Side-chain changes in a minibinder designed against 2-C-methyl-D-erythritol 2,4-cyclodiphosphate synthase

Target sequence: MRIGLGYDVHKLTEDRKLIIGGVEIPHDKGLLGHSDADVLIHAIMDSILGALALGDIGKHFPDTDEEYKGADSMKLLEHVYNLITSKGYKIGNIDSTIIAQSPKMAPYIESMRSNISKVLNTDIDNINIKATTEEGLGFTGAKQGIASQSICLLLLTSQNN

Starting binder sequence: GDDEDELMERAVQDIRDFLRRNGIEENVTITVSRFEDSLSMSASFDEEVSAADALKAARAIQAKMEELMAAVLAARAARRS

Folding the sequences together gives this model.
């Protein structure tokens, strides 16, 4: 088994949609980034890449590459999944946290879990997502950004000799 | 810039110091980089690292990355003045 950890953070800004876990969430600000800036998906991608010591999301999807401008992070997640399956690994389970003062994430978590489990070809019960705040403290508590952390367990797929 | 690189290097060293105090430094590889005007971190844990130790590391890393992001933003603001 292999364990990886990912952490990503994006600044909140005007005139962007807030997309987290592939879900558009009503809010007056969105996250700044070259892609759709889906901070949860990016943290999950970093955890998966980390589990196999493959570096981070910036190595694989540079923000200078026009191909990824405006990209749907769920498609980027699919690329990462295909990479690990090509190396003989499958998702064991994922435990992720969204760190945001606002908006409330609870109404959207089940949809996020559904979106992610479909892309990662795993049972929804293997995808856990939690939301927490910094209780008004720090960068996220001051509503300047949203962060996410993810821990991922990868398992070898069964192989016949 | 160079200021941010020094801040990032210090954060990585602080994380490695935490990992050393917990006896797992040699079993963990970490990468911290700039991504989309923000920060990204990825860590790899060898099979010898327990899930419990990985979770302890995750909380310490979260706290350090929050501090790092605040410091990077402050450095960027100082350059604009």
């Amino acid at each position: 088994m292999r364990i990886g950890l990912g952490y990503d953070v994006h600044k909140l800004t005007e005139d962007r949609k807030l997309i987290i876990g592939g879900v558009e969430i009503p809010h007056d600000k969105g996250l700044l980034g070259h892609s759709d800036a889906d901070v949860l998906i990016h943290a999950i991608m970093d955890s998966i890449l980390g589990a196999l010591a493959l570096g981070d999301i910036g190595k694989h999807f540079p923000d200078t590459d026009e191909e990824y401008k405006g990209a749907d992070s769920m498609k980027l997640l699919e690329h990462v999944y295909n990479l690990i399956t090509s190396k003989g690994y499958k998702i064991g389970n994922i435990d992720s946290t969204i760190i945001a003062q606002s908006p409330k994430m609870a109404p959207y978590i089940e949809s996020m879990r559904s979106n992610i489990s479909k892309v990662l070809n795993t049972d929804i019960d293997n995808i856990n997502i939690k939301a927490t705040t910094e209780e008004g403290l720090g960068f996220t508590g001051a509503k300047q950004g949203i962060a996410s952390q993810s821990i991922c367990l990868l398992l070898l797929t069964s192989q016949n000799n | 810039g160079d200021d941010e690189d020094e801040l990032m290097e210090r954060a990585v060293q602080d994380i490695r110091d935490f990992l050393r105090r917990n006896g797992i430094e040699e079993n963990v590889t970490i990468t911290v980089s700039r991504f989309e005007d923000s920060l990204s971190m990825s860590a790899s844990f060898d099979e010898e690292v327990s899930a419990a130790d990985a979770l302890k590391a995750a909380r310490a890393i979260q706290a350090k990355m929050e501090e790092l992001m605040a410091a990077v933003l402050a450095a960027r603001a100082a350059r604009r003045s």

All structures and outcomes here are computational, so each verdict rests on a prediction rather than an assay.

1. The binder carrying p.Leu39His/p.Ala51Val scored below the template (the best design so far, initially the starting binder). In the binder's second strand, His39 preserved the backbone pairing with target Val9 but added nothing. Val51, in its second helix, only grazed target Ile3.

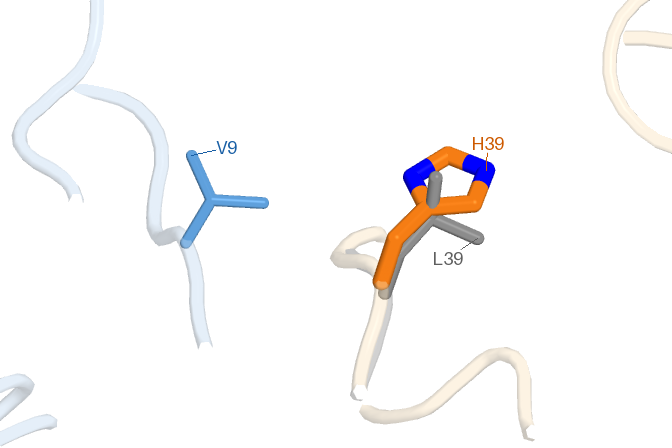
Binder change p.Leu39His beside target Val9, with the old side chain gray, the new one orange and target residues blue. Here and below, any dashes link polar atoms that lie close in one sampled model; the discussion ignores those that don't recur across predictions.

2. In the second helix, p.Leu55Phe/p.Glu66Ile was predicted to be deleterious. Phe55 lost a marginal contact with target Ile151. Ile66 lay against target Tyr7 and removed a like-charge approach to target Glu134, but sacrificed a hydrogen bond to target Thr140.

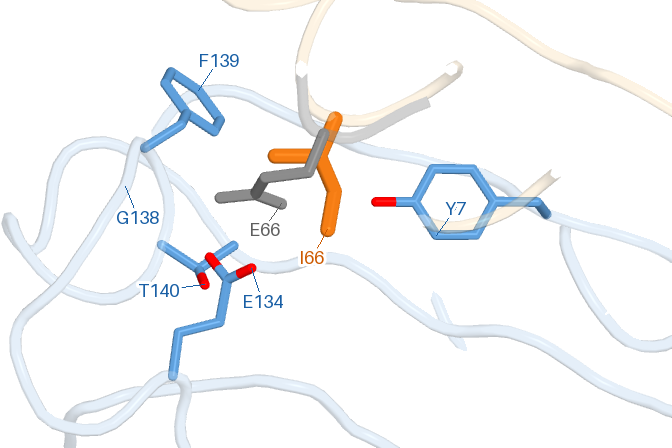
Binder change p.Glu66Ile with target Tyr7, Glu134 and Thr140.

3. The p.Glu36Tyr/p.Glu66Ile candidate scored far below the template. Glu36, in the loop between the binder's strands, had hydrogen-bonded to target His34, Ser35 and Asp63; Tyr36 merely rested against His34 and Asp63. Because candidate 2 also carried Ile66, the steeper decline suggested a cost from losing these loop bonds.

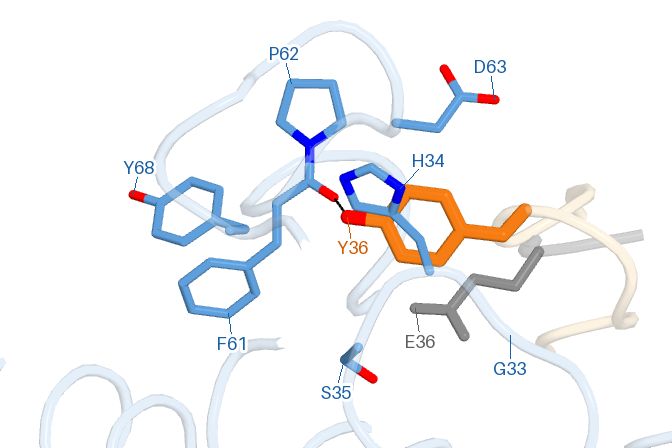
Binder change p.Glu36Tyr with target His34, Ser35 and Asp63.

4. The pair p.Phe35Trp/p.Ala58His gave a poorer predicted binder. Trp35, in the first strand, retained contact with target His42, Ile57 and Gly58, reached Asp63 and hydrogen-bonded to the Phe61 backbone. Helical His58 touched target Ile151 as well as Leu5. These added contacts did not explain the decline.

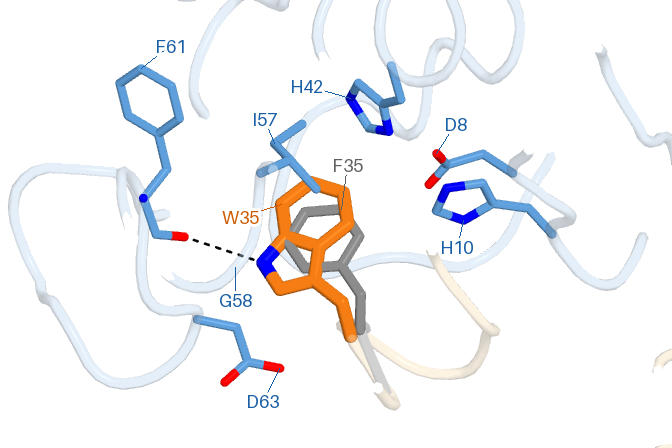
Binder change p.Phe35Trp with target His42, Ile57, Gly58, Phe61 and Asp63.

5. With p.Glu36Ile/p.Phe45Tyr/p.Glu47Met, the candidate scored far below the template and could not be placed reliably on the target. The changes affected the polar loop at position 36, a strand residue lying against target Ile3 and Leu5, and a loop residue bonded to the target Met1 backbone. Their effects could not be separated.

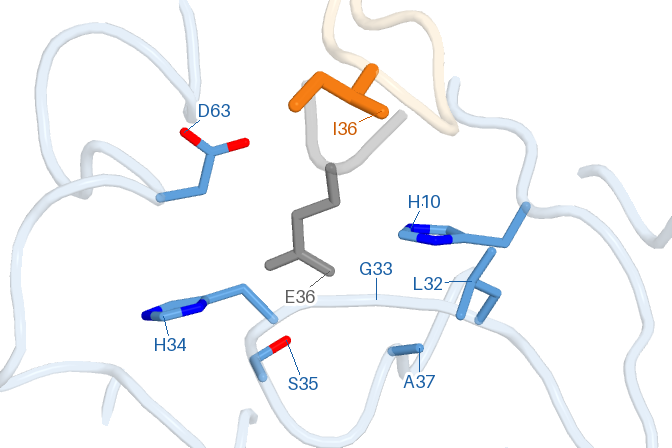
Binder change p.Glu36Ile, laid onto the template's pose, near target His34, Ser35 and Asp63.

6. Combining p.Leu39Met/p.Ala43Asn in the second strand was predicted to be deleterious. Backbone pairing with target Val9 and Leu5 survived, but binder Phe35 lost contact with target His42 and Ile57. Polar Asn43 may have been poorly suited to the hydrophobic Leu5 side chain it touched.

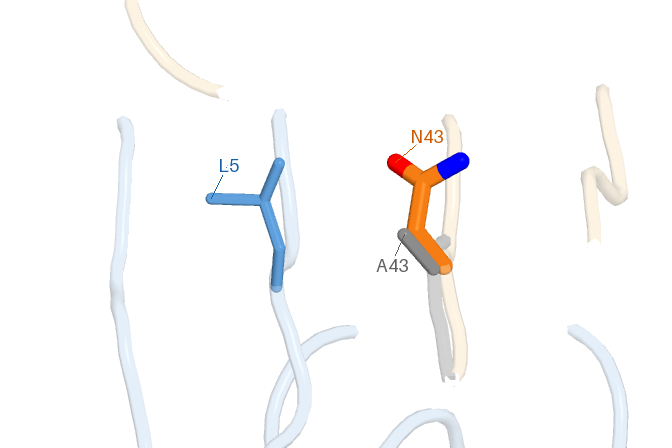
Binder change p.Ala43Asn beside target Leu5.

7. A much poorer predicted binder resulted from p.Glu36Tyr/p.Ser38Ile. Tyr36 again lacked the loop hydrogen bonds. Ile38, in the second strand, leaned on target His10 but had no hydroxyl to maintain the bond to the Val9 backbone. The binder also shifted on the target.

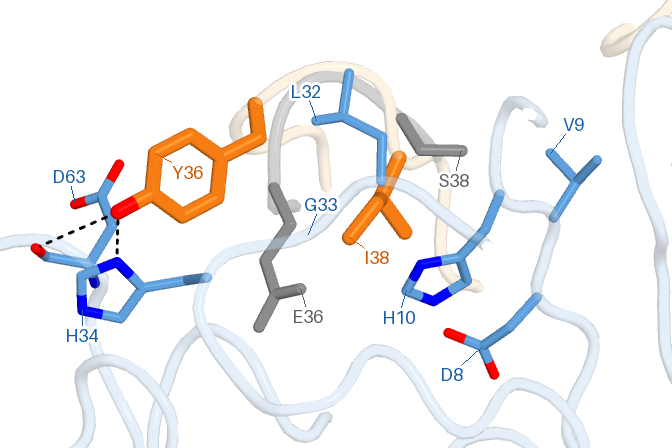
Binder changes p.Glu36Tyr/p.Ser38Ile with target Val9, His10, His34 and Asp63.

8. The changes p.Met41Ala/p.Glu47Pro were predicted to be beneficial and entered the template. Ala41 gave up side-chain contact with target Leu5 and Tyr7 while keeping its backbone pairing with Tyr7. Pro47 lost the bond to target Met1. Lost contacts did not explain the gain, although a less crowded strand or a stiffer loop might have contributed.

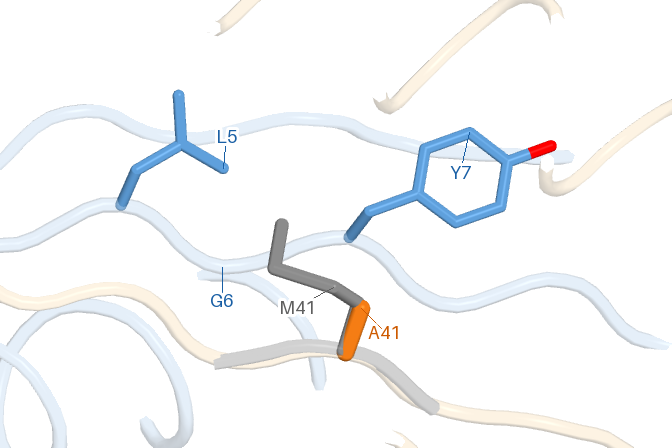
Binder change p.Met41Ala with target Leu5, Gly6 and Tyr7.

9. The p.Thr31Ser/p.Ser38Gly/p.Leu39Ala candidate scored above the template and replaced it. In the first strand, Thr31 had only brushed target Gly55 and Asp56, whereas Ser31 settled against both and hydrogen-bonded to Asp56. The binder's Val32 backbone gained bonds to target Asp56 and Lys59. Gly38 lost the bond to target Val9, but Ala39 still paired with it. Smaller side chains may together have let the strands seat more closely.

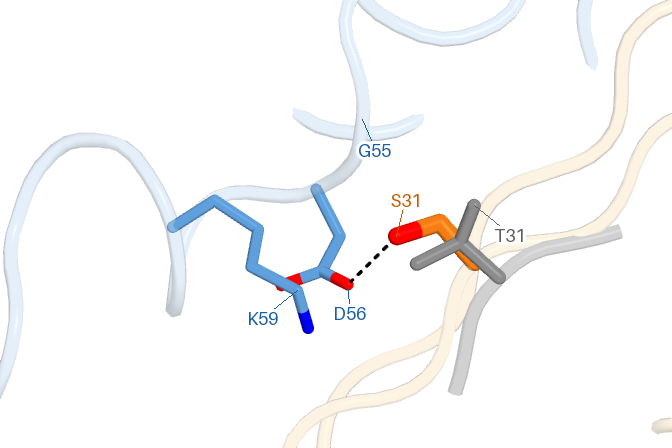
Binder change p.Thr31Ser with target Gly55, Asp56 and Lys59.

10. Introducing p.Asp37Gly/p.Met69Lys was predicted to be strongly deleterious. In the loop, Gly37 kept its backbone pairing with target Lys11 but lost contact with Leu32. Helical Lys69 hydrogen-bonded to target Tyr7, yet placed a charge against hydrophobic Val9 and Phe139, a possible penalty. Binder Phe35 also left target Ile57, Gly58 and Asp63.

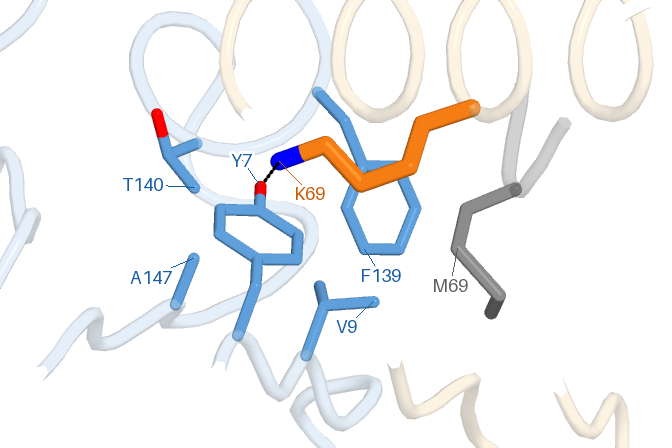
Binder change p.Met69Lys with target Tyr7, Val9 and Phe139.

11. The candidate with p.Ser31Leu/p.Ser44Asn was a far poorer predicted binder. Leu31 still touched target Asp56 but could not hydrogen-bond to it, and the backbone bonds from binder Val32 disappeared. Asn44, in the second strand, stayed against target Ala53 but lost the bond to the Gly50 backbone.

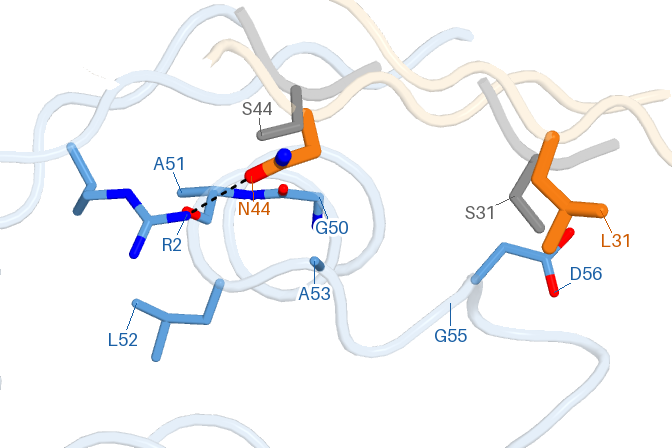
Binder changes p.Ser31Leu/p.Ser44Asn with target Gly50, Ala53, Gly55 and Asp56.

12. A better predicted binder came from p.Ser44Leu/p.Ala54Met, which became the template. Leu44 traded contacts with target Gly50 and Ala53 for one with Ala51, showing that the Gly50 hydrogen bond was dispensable here. Helical Met54 reached target Ile3, which alanine had not. Binder Phe45 gained backbone pairing with target Ile3, and the binder's Ala58 backbone bonded to target Gln149. Added hydrophobic contact plausibly secured this end of the interface.

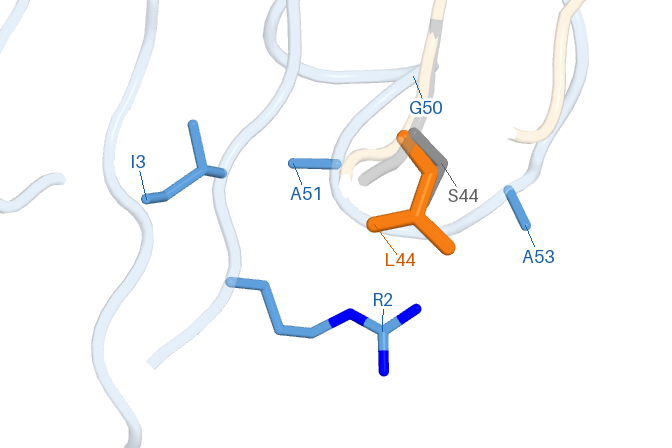
Binder change p.Ser44Leu with target Gly50, Ala51 and Ala53.

13. The set p.Leu44Met/p.Ala58Ser/p.Met69Tyr scored below the template. Met44 touched target Ala53 as well as Ala51, and Tyr69 extended to target Lys11. However, Ser58 lost the backbone bond to target Gln149, and binder Ile61 parted from target Tyr7, suggesting that the helix sat less well.

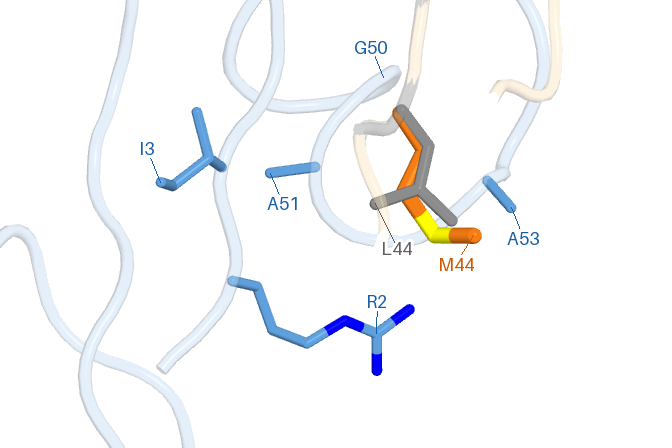
Binder change p.Leu44Met with target Ala51 and Ala53.

14. The helix changes p.Glu66Arg/p.Met69Phe were predicted to be deleterious. Arg66 formed a salt bridge with target Glu134 but lacked the bond to Thr140, while Phe69 added contact with target His10 and Lys11. Binder Ala58, Ile61 and Gln62 lost contacts with target Gln149, Tyr7 and Glu134, respectively, which may have outweighed the improved charge pairing.

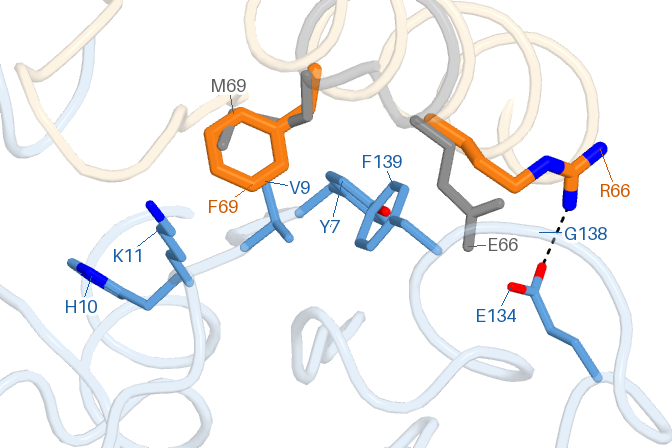
Binder changes p.Glu66Arg/p.Met69Phe with target Val9, His10, Lys11, Glu134 and Phe139.

15. With p.Ser31Pro/p.Phe35Leu/p.Gln62Ile, the design scored far below the template, and its placement was uncertain. The changes removed the hydroxyl at target Asp56, the aromatic ring against target Ile57 and Gly58, and the amide at target Glu134. Proline could also have distorted the first strand, but no single cause was established.

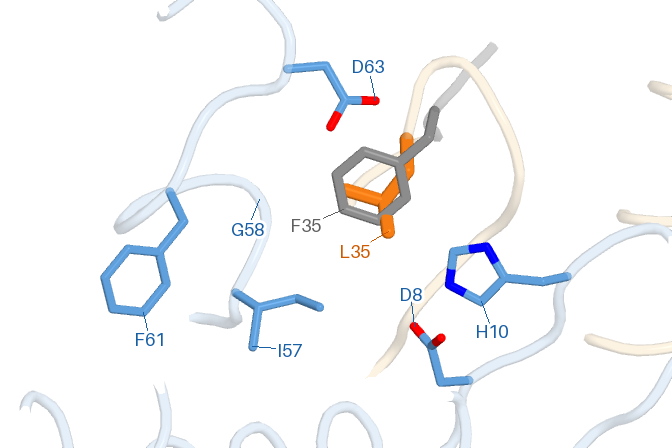
Binder change p.Phe35Leu with target Ile57, Gly58 and Asp63.

16. The p.Glu36Met/p.Ala43Lys candidate was a much poorer predicted binder. Met36 lost the backbone hydrogen bond to target Asp63. Lys43 kept its backbone pairing with target Leu5 but lost the side-chain contact, consistent with a poor fit for polar residues there. Binder Ser40 also lost its contacts with target Asp56 and Ile57.

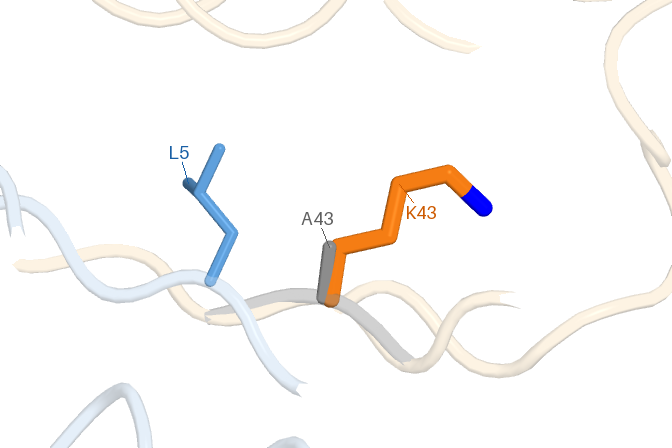
Binder change p.Ala43Lys beside target Leu5.

The best design was candidate 12, carrying p.Thr31Ser/p.Ser38Gly/p.Leu39Ala/p.Met41Ala/p.Ser44Leu/p.Glu47Pro/p.Ala54Met. It scored far above the starting binder, with a confidently predicted interface.

Final binder sequence: GDDEDELMERAVQDIRDFLRRNGIEENVTISVSRFEDGASASALFDPEVSAADMLKAARAIQAKMEELMAAVLAARAARRS

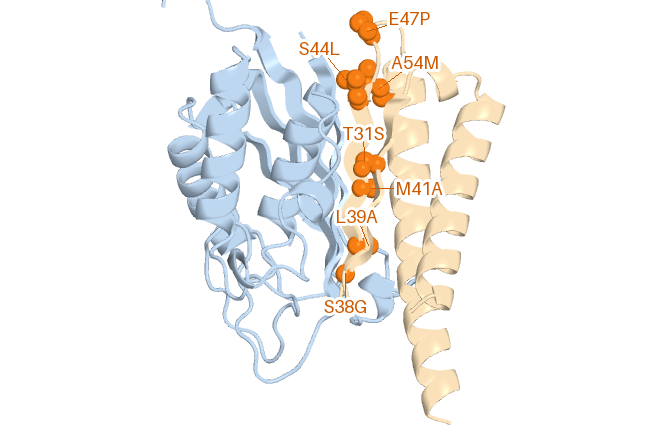
The final complex, with the target pale blue, the binder pale orange and side chains that differ from the start as orange spheres.

Because changes were always combined, preferences at individual positions remain inferences. The predictions favored a binder strand whose backbone pairs with target Ile3, Leu5, Tyr7 and Val9 through Phe45, Ala43, Ala41 and Ala39, with small side chains at binder positions 38, 39, 41 and 43. They also favored binder serines at 31, 33 and 40 hydrogen-bonding to target Asp56, Phe35 against target Ile57 and Gly58, and an intact Glu36–Asp37 loop beside target Asp63 and Lys11.

Elsewhere, the favored design was largely hydrophobic: binder Leu44 met target Ala51, Met54 met Ile3, Ala58 met Leu5, Ile61 and Met65 met Tyr7, and Met69 and Leu73 met Phe139. Binder Gln62 and Glu66 supplied hydrogen bonds to target Glu134 and Thr140.

The predictions disfavored combinations that replaced binder Glu36 or Glu66, put leucine or proline at 31, introduced polar side chains at 43 or 58, or placed lysine or an aromatic ring at 69. Neither extra contacts nor a new salt bridge was enough to ensure better predicted binding.